Scientist: Which surface of the target does this antibody Fv cover?

Colleague: A patch of loops and adjoining helices on a bacterial protein-tyrosine-phosphatase, with a mixture of aromatic and charged side chains. The structures and binding effects are all computed, and it would take experiments to confirm them.

Scientist: The target sequence is: MKRKLLFVCLGNICRSPMAEFVMKDLAEKAGRAEDFEIESRGTSDWEHGNPIHKGTQGIFKQYEIPYSQSKASLQIRPEDFGYFDEIYALDSSNYQDLQAMSPASESHKIKMLVETGVPDPWYTGDFEETYRLVKSSCQKILDEM

The starting Fv is: VH: QVQLQESGPGLVKPSETLSLTCTVSGFSVTRYEWHWVRQAPGKGLEWLGVIIYNGETAYNTPFTSRLTISVDTSKNQFSLKLSSVTAADTAVYYCARSKRRYFDHWGQGTLVTVSS VL: EIVLTQSPDFQSVTPKEKVTITCRASQSVFDFLHWYQQKPDQSPKLLIKHASTLESGIPSRFSGSGSGTDFTLTINSLEAEDAATYYCQQLIYGRLTFGQGTKLEIK

Here is the predicted structure of the unmutated complex.
């Protein structure tokens, strides 16, 4: 049975899409792609329908990470809390928003991807830092399975 | 439905601190990104700074030593303090809201004159 | 800092003319370039977002194009009420800049 993982940041164009496709790539390279179902969302609709940020796409090209060119920003929906087994917030603000949005019965699924949070490259411009933190945490998720 | 209203003194003496408040109605000040923009008479728009959803601020480089933007969540307001003003700080001051990209709401602006 | 340079600074125009205003960024802003109209004694009004998307309620004679560093605002058939100052704006990496403005006046 697949484990269903959801990565969530504010806009779903920088951090959470990076986590989605880095995790998919790590699972594929480990021969474990069939163990996981992996998606990403935003806490907001601010970027709805927009493609993955060019900075994140640049990371995917640089590190030869396959990704869907049709991936578009989507706000987390009420049904997502029930569907996914684990919901990873990219920072504490995302975590707080997800806790406020979640049904009480599903709030235990919400976790920080990185204990101290992943700085938002929308503001920092540092997509390499985002990749390093995301890859490290995704590798830990893979290793625990 | 979202409205922004600037308030504060219209006249400030040189070397003193310019202090303005933006009152937000129709939405929580703890959401979105809240900016201050000014326009000197006959000049273009100049961005001063922003306070963002996580409480962090970013200031336009010429203002980093003089500018403070803060939030008062109990009053649903955010504020501007600009220290050591000169006549060059005479302008219409706008507060504005964004969702990371562009301004979707503006205040009506308030003229602040710096004069002895 | 990303500098936005508009051209021209000023243009005297005749109704029904096609008007083109350019905005050049000192480095790529992708498509995060937006256009505002400001009439005397008014707050700026958003016209075009994300280089080419027309804001709701804005007349279709306004259009935008470009990506990366070179952007254009076009008014295909100028009307008298379009006499205003036009600004481009970017917000990337938490740092916002405006172009210096382009003033259009009716001949």
């Amino acid at each position: 049975m697949k484990r269903k993982l959801l990565f969530v940041c504010l806009g779903n164009i920088c951090r959470s899409p990076m986590a989605e496709f880095v995790m998919k790539d790590l699972a594929e390279k480990a021969g474990r792609a069939e163990d996981f179902e992996i998606e990403s969302r935003g806490t907001s609709d601010w970027e709805h329908g927009n493609p993955i940020h060019k900075g994140t796409q640049g990371i995917f090209k640089q590190y030869e990470i396959p990704y869907s060119q049709s991936k578009a920003s989507l706000q987390i929906r009420p049904e997502d809390f029930g569907y996914f087994d684990e919901i990873y917030a990219l920072d504490s603000s995302n975590y707080q928003d997800l806790q406020a949005m979640s049904p009480a019965s599903e709030s235990h699924k919400i976790k920080m991807l990185v204990e101290t949070g992943v700085p938002d490259p929308w503001y920092t411009g540092d997509f390499e830092e985002t990749y390093r933190l995301v890859k490290s945490s995704c590798q830990k998720i893979l290793d625990e399975m | 439905q979202v409205q922004l209203q600037e308030s504060g003194p219209g006249l400030v003496k040189p070397s003193e601190t310019l202090s303005l408040t933006c009152t937000v109605s129709g939405f929580s000040v703890t959401r979105y990104e809240w900016h201050w923009v000014r326009q000197a008479p006959g000049k273009g728009l100049e961005w001063l700074g922003v306070i963002i959803y996580n409480g962090e601020t970013a200031y336009n480089t010429p203002f980093t030593s003089r500018l403070t933007i803060s939030v008062d969540t109990s009053k649903n307001q955010f504020s501007l303090k600009l220290s050591s003003v000169t006549a060059a700080d005479t302008a219409v001051y706008y507060c504005a809201r964004s969702k990371r990209r562009y301004f979707d709401h503006w205040g009506q602006g308030t003229l602040v004159t710096v004069s002895s | 800092e990303i500098v936005l340079t508009q051209s021209p600074d000023f243009q005297s125009v005749t109704p029904k003319e096609k008007v083109t205003i350019t905005c050049r960024a000192s480095q790529s802003v992708f498509d995060f370039l937006h256009w505002y109209q400001q009439k005397p004694d008014q707050s700026p009004k958003l016209l075009i977002k994300h280089a080419s998307t027309l804001e709701s309620g804005i007349p279709s004679r306004f259009s935008g194009s470009g990506s990366g560093t070179d952007f254009t605002l076009t008014i295909n058939s100028l009307e008298a009420e379009d006499a205003a100052t036009y600004y481009c704006q970017q917000l990337i990496y938490g740092r916002l800049t405006f172009g210096q403005g382009t003033k259009l006046e009716i001949k």

Numbering runs sequentially along each chain, with binder residues marked VH or VL. What does VL Leu91Lys do?

Colleague: The predicted effect is negative. VL Leu91, in CDR-L3, only grazes target Trp122, and the lysine variant has no reliable modelled pose. A charge may be poorly tolerated beside that ring. The starting design remains the incumbent, the best so far.

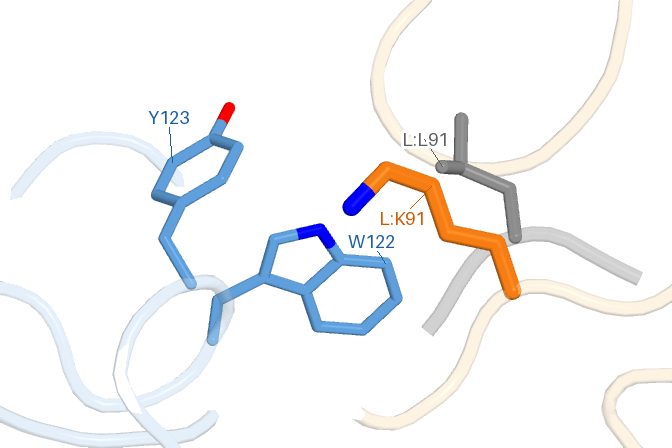
VL Leu91Lys laid onto the earlier pose near target Trp122 and Tyr123, with the old side chain gray, the new one orange and target residues blue. These views use one predicted model apiece and draw its polar contacts as dashes; the text follows the consensus of the predictions, so the two can differ.

Scientist: What about VH Ile52Tyr?

Colleague: It is predicted to impair binding. This CDR-H2 isoleucine rests against target Tyr123, whereas the variant cannot be placed with confidence. The larger ring may not fit the same space, and isoleucine stays.

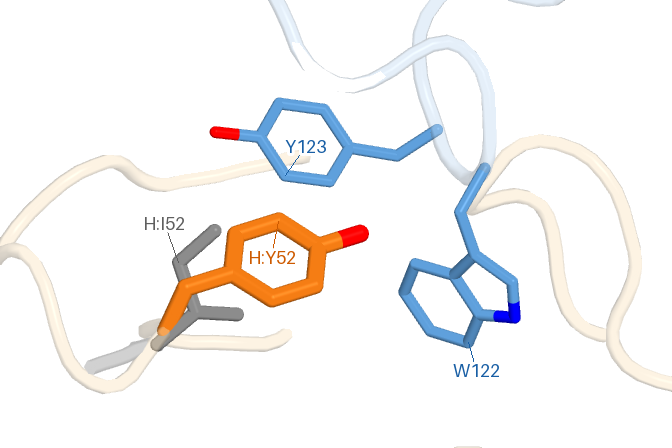
VH Ile52Tyr beside target Trp122 and Tyr123.

Scientist: And VL Leu91Tyr?

Colleague: Predicted binding is greatly improved, and this variant becomes the incumbent. Where leucine brushes target Trp122, tyrosine brushes both Trp122 and Tyr123. Such light contacts hardly explain the size of the gain, though an aromatic side chain may suit these aromatic neighbours better than leucine or lysine does.

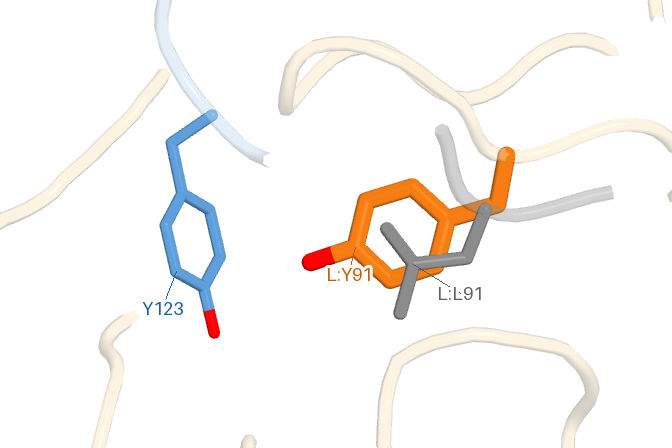
VL Leu91Tyr beside target Tyr123.

Scientist: How do VH Tyr32Ala and VH Glu33Ile fare together?

Colleague: They are predicted to be strongly deleterious, so neither is kept. In the incumbent's CDR-H1, VH Tyr32 lies against target Trp46, while VH Glu33 touches target Tyr123 and hydrogen-bonds to it. The variant has no dependable pose. Isoleucine's side chain cannot make that bond, but the effects of the two edits cannot be separated.

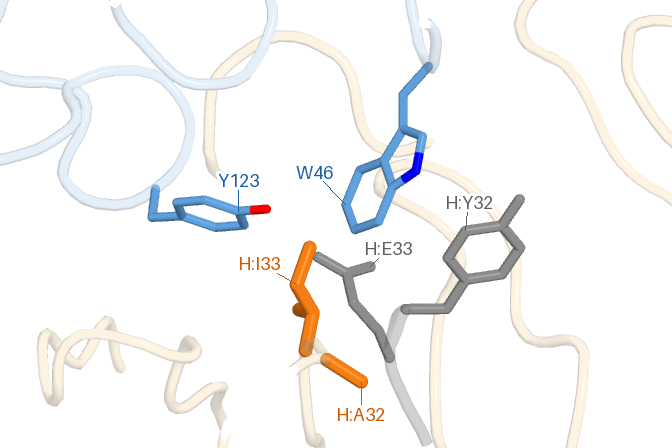
VH Tyr32Ala and VH Glu33Ile with target Trp46 and Tyr123.

Scientist: What happens with VH Arg100Val?

Colleague: It is predicted to destabilize the complex severely. This CDR-H3 arginine nestles among target Leu10, Trp46, Trp122 and Tyr123, forming a salt bridge with Asp120 and a hydrogen bond to Tyr123. With valine, no convincing pose emerges, probably because both reach and positive charge are gone. The incumbent stands.

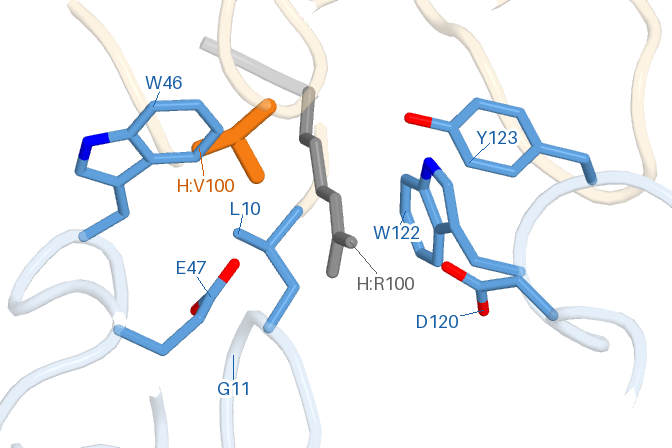
VH Arg100Val among target residues including Leu10, Trp46, Asp120, Trp122 and Tyr123.

Scientist: Suppose VH Tyr32Gly is paired with VL Phe30Trp?

Colleague: The predicted effect is strongly positive, and both edits join VL Tyr91 in the incumbent. Glycine gives up most of the tyrosine's contact with target Trp46. In CDR-L1, tryptophan covers target His53 and Lys54, as phenylalanine does. Elsewhere, VH Tyr53 gains hydrogen bonds to target Arg15 and Asp120 and recovers one to Asp91 seen in the starting design. Glycine may let the VH loops settle differently, and tryptophan offers a broader face, but neither edit can take the credit alone.

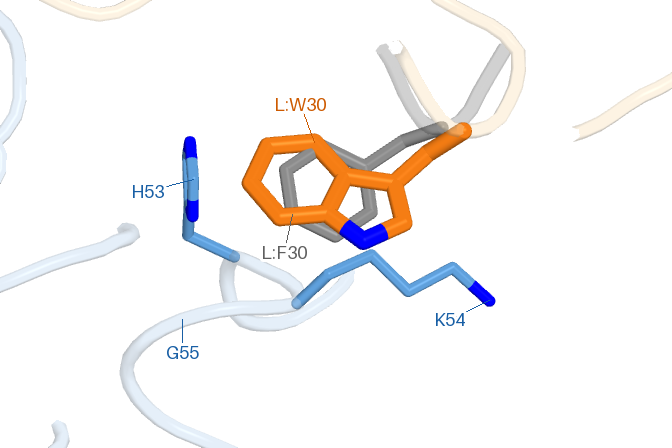
VL Phe30Trp beside target His53, Lys54 and Gly55.

Scientist: What does VL Gly94Ser change?

Colleague: Predicted binding is reduced, so glycine stays. Its backbone hydrogen-bonds to that of target Trp122, whereas serine merely skims target Tyr123. VL Tyr93 also loses its own backbone bond to Trp122, and VL Phe32 comes away from target His53. Glycine may allow a CDR-L3 shape that a side chain disturbs.

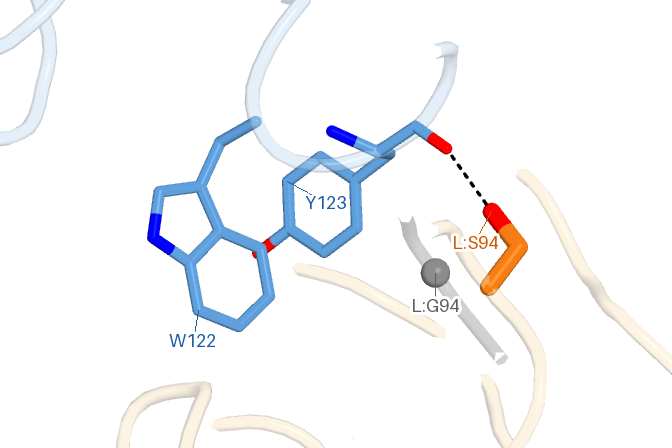
VL Gly94Ser near target Trp122 and Tyr123.

Scientist: And VH Arg100Phe with VL Gly94Met?

Colleague: That pair is predicted to impair binding greatly and is dropped. The incumbent's arginine sits near the like charge of target Arg15, yet it keeps its extensive packing and its salt bridge to target Asp120. Phenylalanine cannot replace that bridge, and methionine may upset the backbone bond that glycine makes with target Trp122. The variant's pose is uncertain, as is each edit's share of the loss.

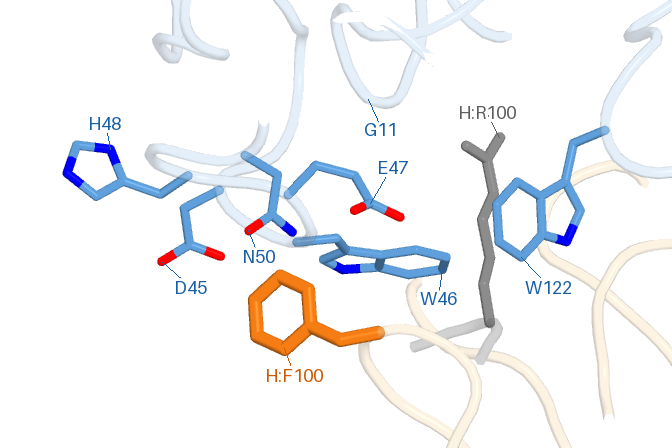
VH Arg100Phe laid onto the earlier pose, with target residues including Asp45, Trp46, Glu47 and Trp122.

Scientist: How about VH Glu33Phe by itself?

Colleague: Its predicted effect is strongly negative. The glutamate lies against target Trp46 and Tyr123 and hydrogen-bonds to the latter, while phenylalanine yields no trustworthy pose. The position seems to need a polar partner for Tyr123, which would also fit the earlier variant containing isoleucine. Glutamate is retained.

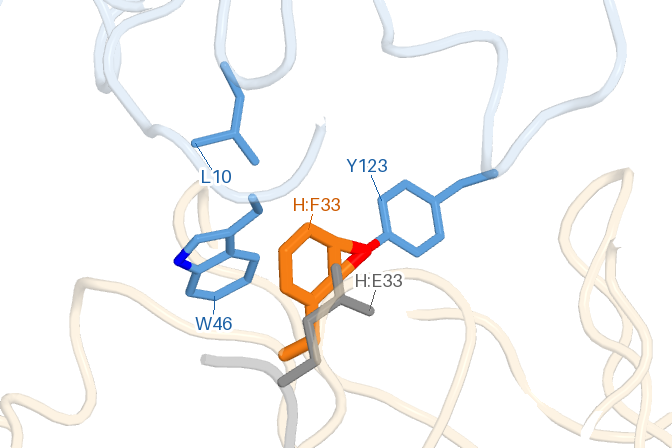
VH Glu33Phe with target Leu10, Trp46 and Tyr123.

Scientist: What follows from VH Lys99Gly?

Colleague: Predicted binding is sharply reduced, leaving the incumbent in place. The lysine leans on target Trp46, and the glycine variant cannot be positioned reliably. Lysine's long hydrocarbon stem can lie along an aromatic ring. Glycine removes that surface and may also loosen CDR-H3.

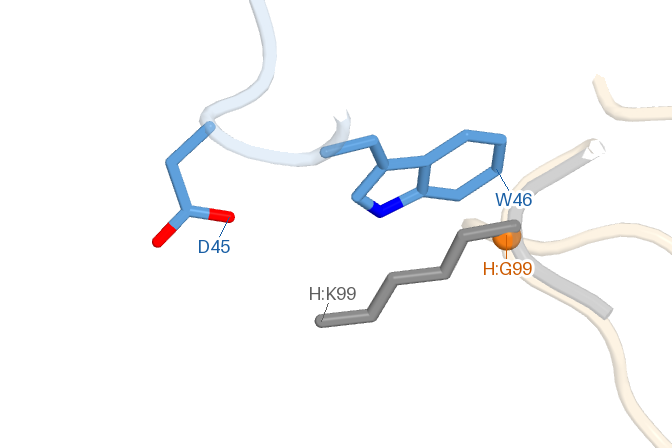
VH Lys99Gly near target Asp45 and Trp46.

Scientist: What of VH Tyr53Met combined with VH Arg101Ala?

Colleague: Together they are predicted to destabilize the complex greatly, and neither carries forward. The tyrosine touches target Leu10, Ser93 and Tyr123 and hydrogen-bonds to Arg15, Asp91 and Asp120. Methionine, lacking the ring and hydroxyl, keeps only Leu10. Alanine preserves the arginine's contact with target Trp122 but loses its salt bridge to Glu47. The missing polar contacts are a plausible cause, though either edit could dominate.

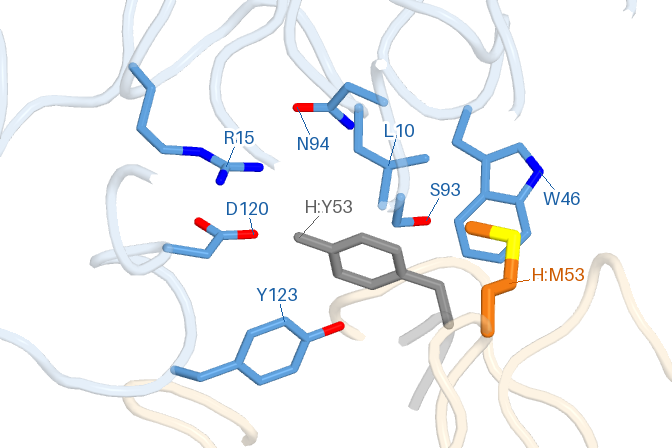
VH Tyr53Met among target residues including Leu10, Arg15, Ser93, Asp120 and Tyr123.

Scientist: And VH Lys99Trp alongside VH Arg100Val?

Colleague: This variant is predicted to be highly deleterious, so the incumbent holds. It replaces two residues that contact target Trp46, one of which also pairs with target Asp120, and it has no well-defined pose. The valine edit alone is already very unfavorable in an earlier design, so this says little about tryptophan except that it provides no rescue.

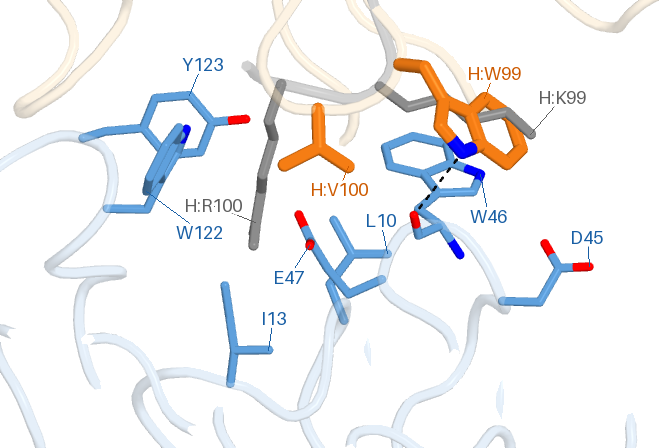
VH Lys99Trp and VH Arg100Val with target residues including Trp46, Glu47, Trp122 and Tyr123.

Scientist: What does VH Ala58Ile do?

Colleague: It is predicted to improve binding, and the variant becomes the incumbent. This CDR-H2 alanine has no consistent contact with the target, whereas isoleucine reaches target Tyr123. The longer nonpolar side chain probably extends the packing around a ring that VH Ile52 already touches.

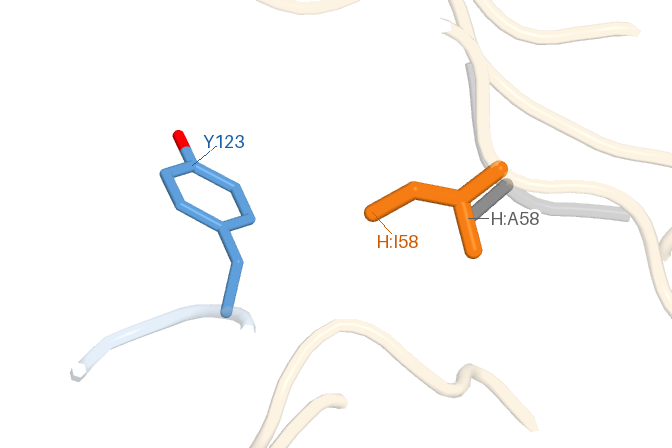
VH Ala58Ile beside target Tyr123.

Scientist: How does VL Tyr93Val fare?

Colleague: Predicted binding is greatly reduced, and tyrosine stays. The tyrosine contacts target Gly125 and makes a backbone hydrogen bond with Trp122. Valine instead meets target His53, Trp122 and Phe127. The backbone bond passes to VL Gly94, and VH Arg101 gains contact with Trp122. However, VH Lys99 loses its packing with target Trp46, as does VH Arg100 with target Tyr123. Those CDR-H3 losses may outweigh the new contacts.

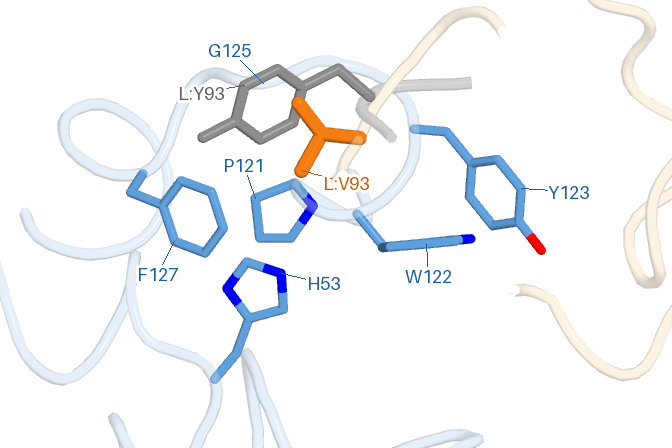
VL Tyr93Val among target residues including His53, Trp122, Gly125 and Phe127.

Scientist: Which design ranks best overall?

Colleague: The one carrying VH Tyr32Gly, VH Ala58Ile, VL Phe30Trp and VL Leu91Tyr, whose predicted binding is greatly improved over the start. Its sequence is: VH: QVQLQESGPGLVKPSETLSLTCTVSGFSVTRGEWHWVRQAPGKGLEWLGVIIYNGETIYNTPFTSRLTISVDTSKNQFSLKLSSVTAADTAVYYCARSKRRYFDHWGQGTLVTVSS VL: EIVLTQSPDFQSVTPKEKVTITCRASQSVWDFLHWYQQKPDQSPKLLIKHASTLESGIPSRFSGSGSGTDFTLTINSLEAEDAATYYCQQYIYGRLTFGQGTKLEIK

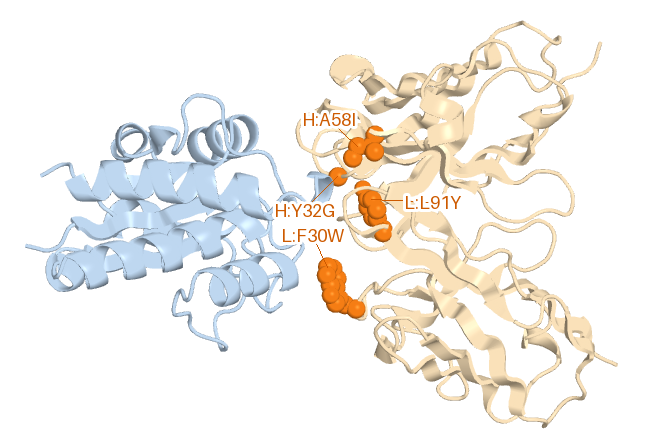
The whole final complex, with the target pale blue, the binder pale orange and side chains that differ from the start as orange spheres.

Scientist: So what does this target want from a binder?

Colleague: The predictions favor close packing around target Trp46, Trp122 and Tyr123, supported by polar contacts. In CDR-H3, that means long, positive side chains: VH Lys99 against Trp46, and VH Arg100 touching all three rings while pairing with target Glu47 and Asp120. VH Glu33 supplies a hydrogen bond to Tyr123, with VH Ile52 and VH Ile58 adding nonpolar packing. The hydrogen bonds of VH Tyr53 and the salt bridge of VH Arg101 look worth keeping, although they are only judged together.

In VL, the predictions favor tyrosines at 91 and 93 and glycine at 94, with the loop's backbone bonded to target Trp122. VL Trp30, over target His53 and Lys54, is favored in combination with VH Gly32. They argue against lysine at VL 91, bulky rings at VH 33 or VH 52, and stripping length and charge from CDR-H3.